Biochemist: The target is a DUF6795 domain-containing protein from Vibrio, and the binder is an 85-residue minibinder.

Target sequence: MNKEDFYEYTPHISGKIFNHKNPIANQEIVFGINSEKVNKEIICKTDNNGSFSFNSIFVERDKETEVIFSEKRVSLYIITEYEGKRAILWNSTLSGFEVTDFERNNLGSLRCDLDSPITSFSFRNENANSAPIYVYSQCSLFGYFESEAIGE

Starting binder: MSDDDKDDEREEKRRRLREQKKMLEKAFHKAVAELIKLIAKGPDDNKGKDKGNGGSFAKELNEMFKKLLEFYERQLREIDKELLQ

Folding the sequences together gives this model.
């Protein structure tokens, strides 16, 4: 097996969910990934501390698709529905197949209060010719340069 | 007309294309934010399913994002093709 032939589509994901500082146990969390090569949905339940996690997803490289790389976007969502209220822990659409530092750092330590408003977080794009990278979340994120609540 | 003038015109065209791409990416972001607000509200009659129901929520996100992404990817693909020339 040649590790150089794989892309890391998502990092390890880990976090906790709360309602008014109280951990939410046994809550179903849905992690979805949609791209040209991968379309899957993975479900877990939070433990007694409100903690959840998902393994990294790796995808085998395909040299033929690299010519049309800009056509392959990866959409990620981590969602739950608690007491009839829909919650977004993470939603992003990224081009490329490499996990960025902000993704790894934030997705590895999500802390989410489900009463928080959904916020748009702007992250710096290393490509100066591209718009900022936007993440929508009810979690406490860091490393952004701008945020705006979009819910309520 | 010189080779330098042709190079200047090509670079100006590329600059405009990159600006168009950036504007399209921003428009996509604005559309995504509006869709998230709509989907997060949910239907009023969702009261009886108050625990971990990812099926309807995820399906709505996937359907709306798929349509939105297909529209913007088509436009972005056109710009990328011109940038490769």

What does the site look like?

Structural biologist: It is mostly strands, with neighbouring loops. The binder's first helix meets target T93, Y134 and Y136, while its second covers target Y77, I79 and R86. All structures and binding outcomes here come from computation, not experiment. Each variant edits the incumbent, the best binder so far, and is compared with it.

Biochemist: What happens with P43R and E60Q?

Structural biologist: The variant ranks worse. Loop residue R43 hydrogen-bonds to the backbone of target R86 but brings positive charge near target K85. On the second helix, Q60 loses the salt bridge to target R86. Either change could be responsible.

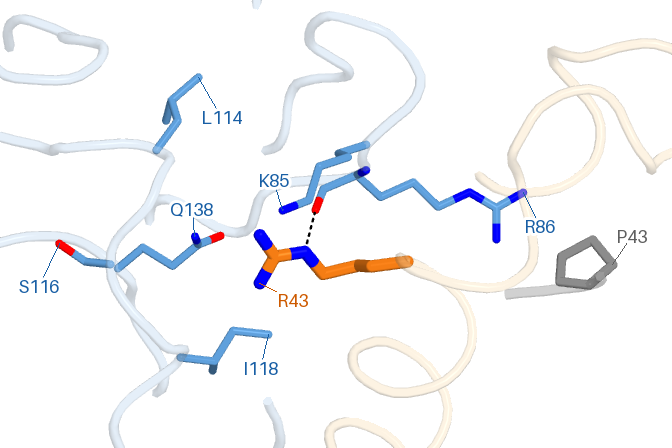
P43R near target K85 and R86, with the old binder overlaid on the new pose, the old side chain gray, the new orange and target residues blue. Throughout, dashed lines are the polar contacts of just the one model drawn; only those that persist from model to model count as bonds in the text.

Biochemist: What about G54T?

Structural biologist: Predicted binding is stronger. Glycine has no lasting contact here on the second helix, whereas threonine touches target V30, I79 and T80 and hydrogen-bonds to the E81 backbone. Its methyl and hydroxyl probably suit this mixed surface. This becomes the incumbent.

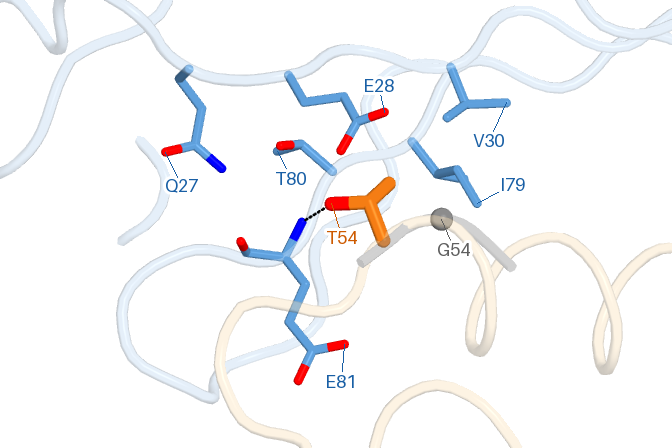
G54T beside target V30, I79, T80 and E81.

Biochemist: And H29N with L61Y?

Structural biologist: The pair ranks better, and both carry forward. Like leucine, Y61 lies against target Y77 and I79, but it also reaches I88 and hydrogen-bonds to N91. First-helix N29 still meets target Y134 but loses a backbone hydrogen bond to Y136. Neither edit can be credited alone.

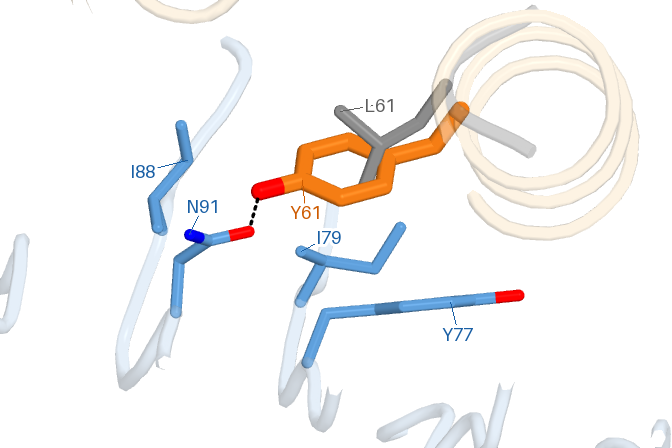
L61Y among target Y77, I79, I88 and N91.

Biochemist: How do K22F and G42Y fare?

Structural biologist: They rank about level, so the incumbent stays. F22 rests against target loop residues N129, S130 and A131, where lysine only grazes N129. Binder position 42 skims target R86 either way.

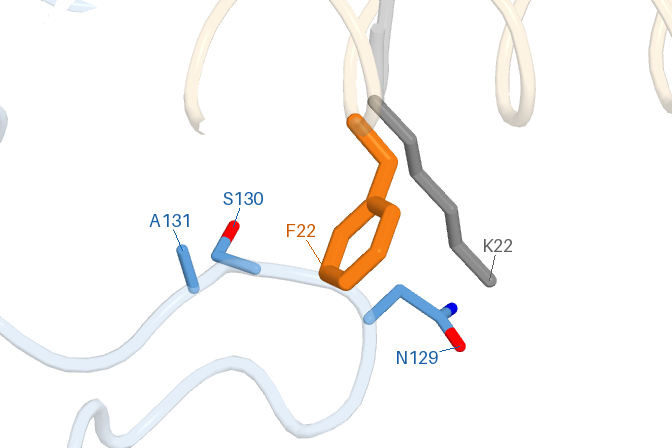
K22F beside target N129, S130 and A131.

Biochemist: What about G52N and D80W?

Structural biologist: Predicted binding hardly changes. Loop residue N52 gains a hydrogen bond to target E28, and W80 replaces a like-charge encounter with target E71 by packing. The contacts leave the tie unexplained.

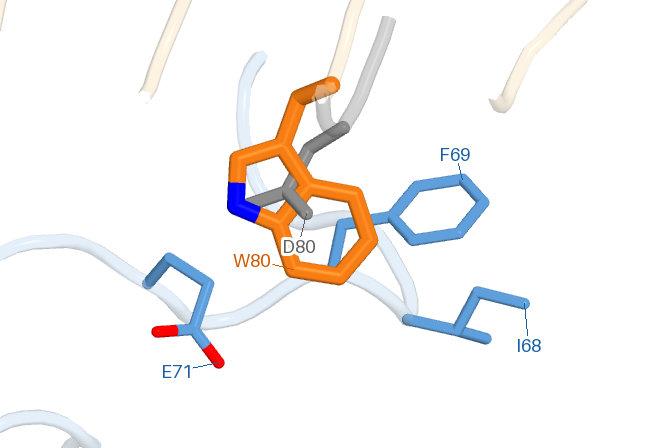
D80W near target I68, F69 and E71.

Biochemist: And K37W with F57D?

Structural biologist: This ranks far worse, and the binder cannot be placed reliably. In the incumbent, K37 touches target I150, and F57 covers target I79, T80 and R86. Swapping that ring for a short acid plausibly removes an anchor, although K37W may contribute.

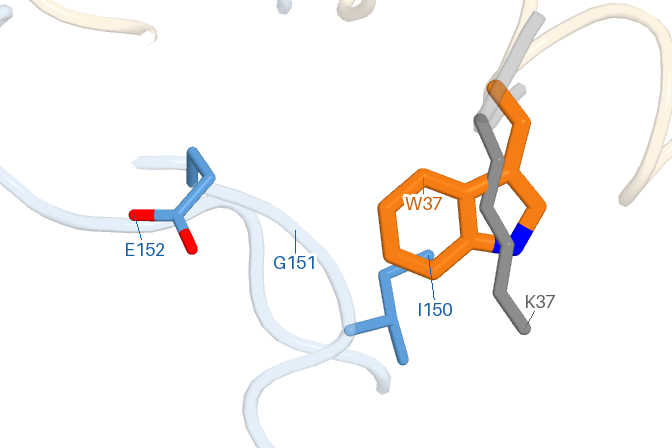
K37W near target I150, with the variant overlaid on the earlier pose.

Biochemist: What do N29Q and A40M do?

Structural biologist: They leave the ranking about unchanged. Q29 regains the backbone hydrogen bond to target Y136, and M40 settles against target R86, I88 and I118, which alanine scarcely reaches. These first-helix additions bring no evident benefit.

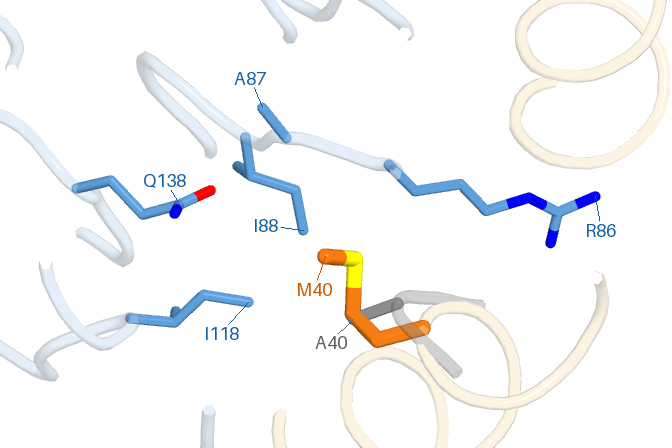
A40M beside target R86, I88 and I118.

Biochemist: How about L69Y?

Structural biologist: Expected affinity is similar. Tyrosine keeps leucine's contact with target N34, adds S35, R73, S75 and T93, and hydrogen-bonds to the R73 backbone. Binder I36 loses target I150, possibly offsetting this.

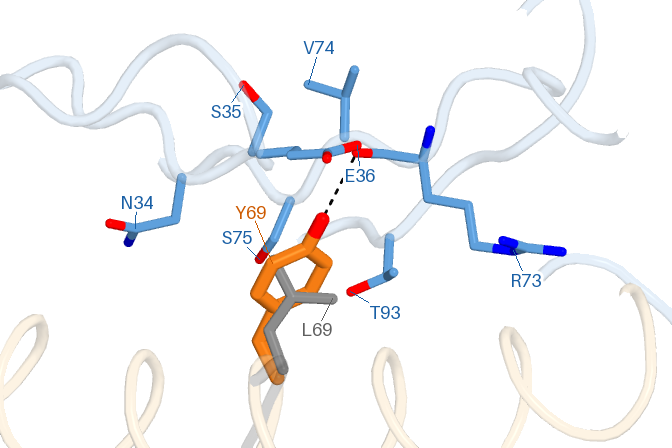
L69Y among target N34, R73, S75 and T93.

Biochemist: And I36L?

Structural biologist: It ranks about the same. Leucine retains target I88, N91 and Y136 but loses I118 and I150, suggesting some freedom of shape at this hydrophobic first-helix position.

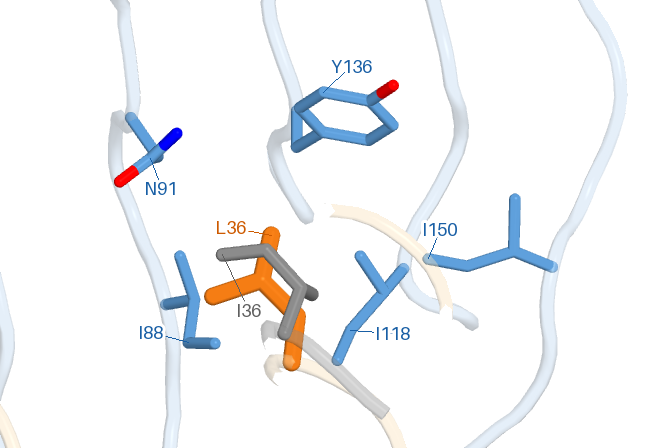
I36L near target I88, N91 and Y136.

Biochemist: What happens with Y61F and D80T?

Structural biologist: Predicted binding holds steady. F61 keeps tyrosine's neighbours without hydrogen-bonding to target N91, so the ring may matter more than the hydroxyl. However, T80 could compensate by touching target F69 and removing a negative charge near E71.

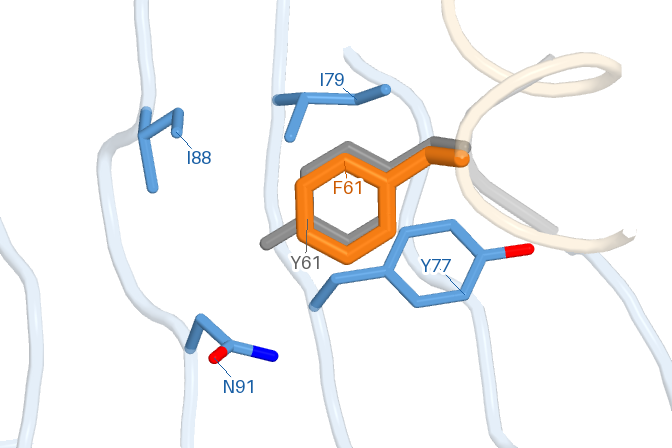
Y61F among target Y77, I79, I88 and N91.

Biochemist: And K51N?

Structural biologist: The ranking barely moves. Neither side chain at this loop position engages the target consistently.

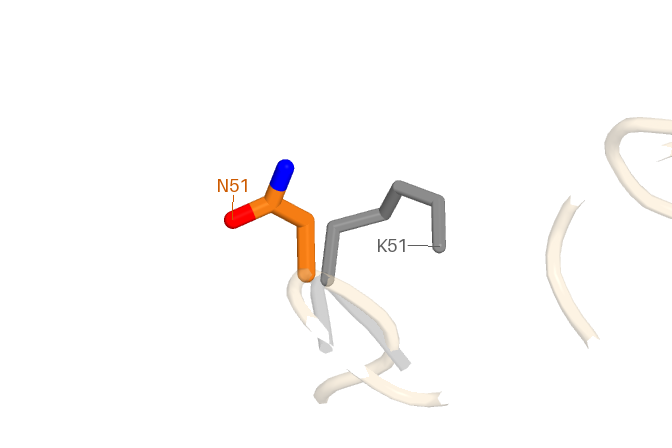
K51N, with no target residue close enough to draw.

Biochemist: What about N53Q with A58I?

Structural biologist: Together they are expected to reduce affinity. Loop position 53 still only brushes target E81. I58 keeps target V30 and adds E41, but binder T54 loses its hold on target E28, V30 and E81. The added bulk may dislodge that threonine, one helical turn away.

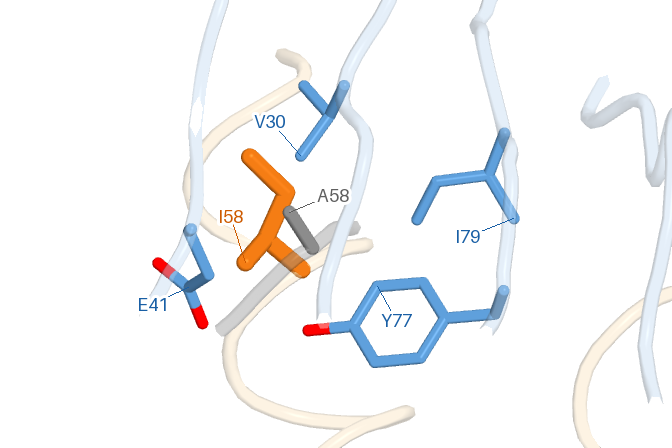
A58I near target V30 and E41.

Biochemist: How does K81V fare?

Structural biologist: It roughly ties with the incumbent. Lysine has no persistent partner and valine only grazes target F69, so this position seems peripheral.

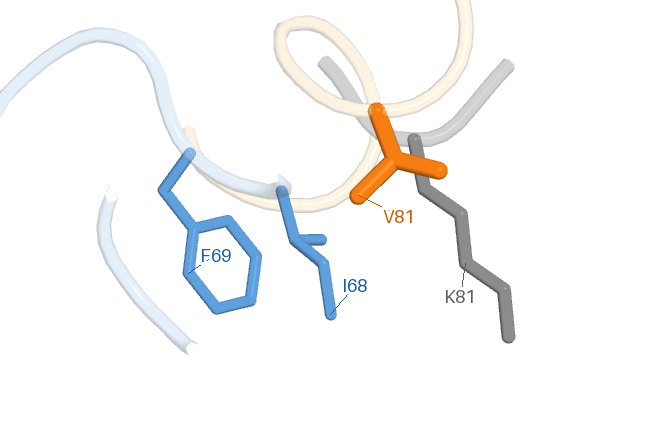
K81V near target I68 and F69.

Biochemist: And Y61V with K66I?

Structural biologist: Predicted binding is much weaker. V61 loses the ring's contacts with target Y77, I79, I88 and N91, while position 66 moves from brushing target N34 to meeting T93. The binder shifts, rearranging its first-helix contacts. Valine is probably too short, though the edits are not separated.

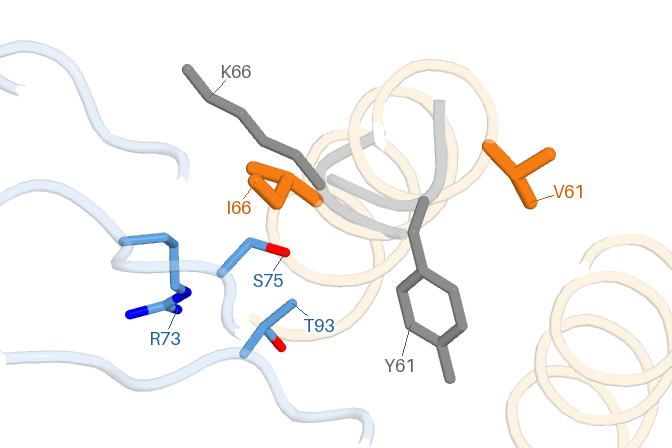
Y61V and K66I with target R73, S75 and T93, the old binder overlaid on the new pose.

Biochemist: What do N62R and L84G do?

Structural biologist: Little changes in the ranking. R62 trades a hydrogen bond to target N34 for a salt bridge to E41, perhaps an even exchange. Near the binder's end, G84 gives up target I68.

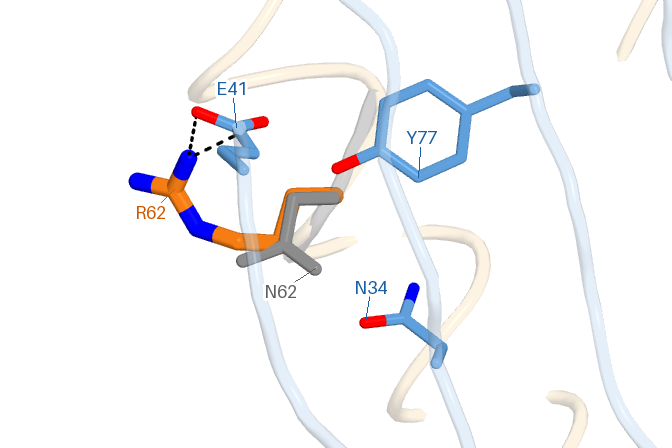
N62R among target N34, E41 and Y77.

Biochemist: How about E25F?

Structural biologist: No real change in affinity is expected. On the first helix, glutamate skims target S130 and A131, while phenylalanine leans on A131 without apparent benefit.

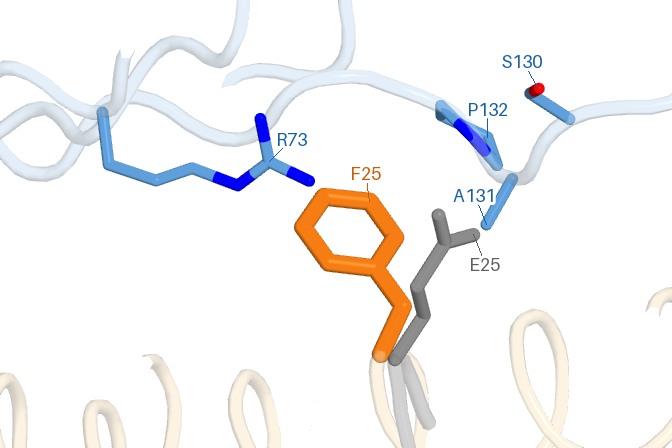
E25F near target S130 and A131.

Biochemist: And N29W with D80V?

Structural biologist: This variant ranks alongside the incumbent. W29 keeps target Y134 and adds T93 and Y136, while V80 removes the charge near target E71 and hardly reaches I68 and F69. Why the broader contact brings no gain is unclear.

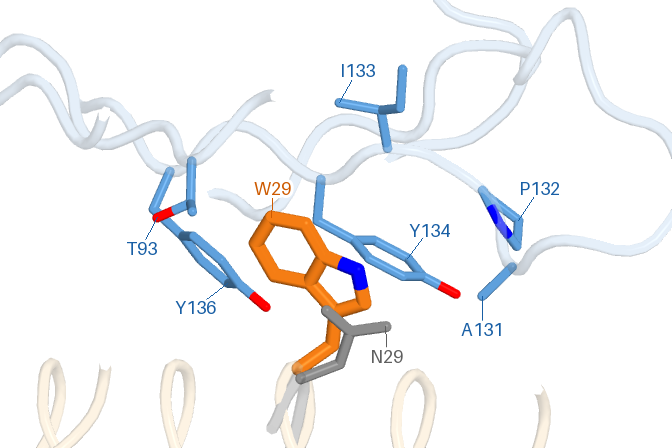
N29W beside target T93, Y134 and Y136.

Biochemist: What happens with F28Y and G55R?

Structural biologist: They are expected to enhance affinity, and both join the incumbent. Y28 keeps its ring against target T93 and adds a hydrogen bond to it. Where glycine has no stable partner, second-helix R55 forms a salt bridge with target E28 and touches I43. Either or both could explain the gain.

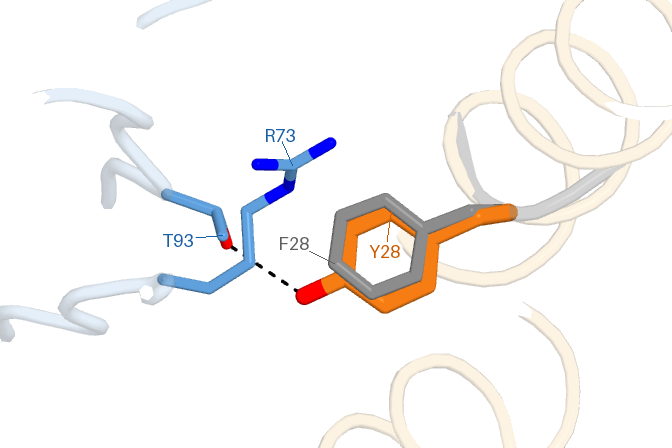
F28Y near target R73 and T93.

Biochemist: And F57W with N62L?

Structural biologist: Predicted binding is weaker. W57 meets the same target residues as phenylalanine, whereas L62 touches target N34 but forfeits asparagine's hydrogen bonds to N34 and Y77. The first helix also loses some packing. Lost polarity or the larger ring could be the cause.

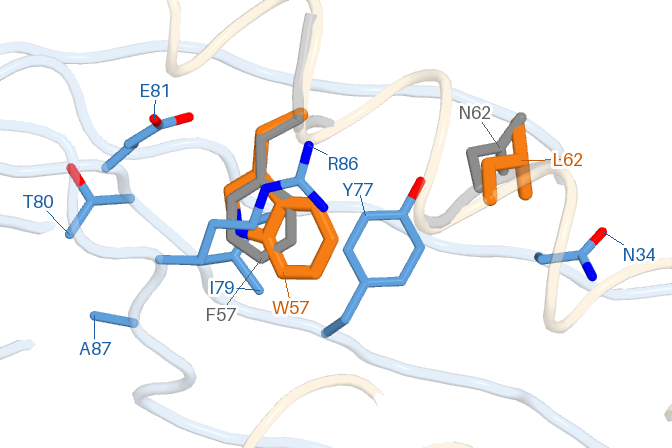
F57W and N62L with target N34, Y77, I79, T80 and R86.

Biochemist: Which design is best overall?

Structural biologist: The one carrying F28Y, H29N, G54T, G55R and L61Y. It ranks far better than the start, and its interface is confidently predicted.

Final binder: MSDDDKDDEREEKRRRLREQKKMLEKAYNKAVAELIKLIAKGPDDNKGKDKGNTRSFAKEYNEMFKKLLEFYERQLREIDKELLQ

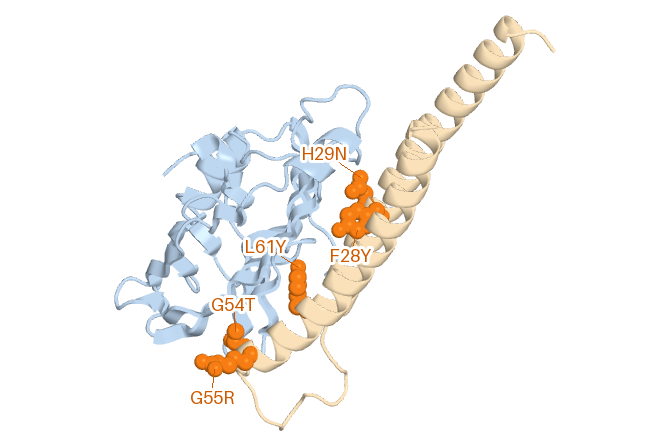
The final complex, with the target pale blue, the binder pale orange and side chains that differ from the start as orange spheres.

Biochemist: What does this target want from a binder?

Structural biologist: The predictions favor aromatic rings at binder positions 57 and 61, over the strands around target I79, with tyrosine or phenylalanine apparently serving at 61. On the first helix, hydrophobic V32 and I36 cover target Y136.

Around that core, they favor matched polar groups: threonine at 54 for the target E81 backbone, tyrosine at 28 for target T93, arginine at 55 for target E28, glutamate at 60 for target R86, and a polar side chain at 62. Only G54T shows its benefit in isolation; the rest is inferred from paired edits.

With the same caution, the predictions argue against an acid at binder position 57, a small residue at 61, extra bulk at 58 and positive charge near target K85. Simply adding contact, as at binder positions 22, 25, 40 and 69, leaves predicted binding about where it is.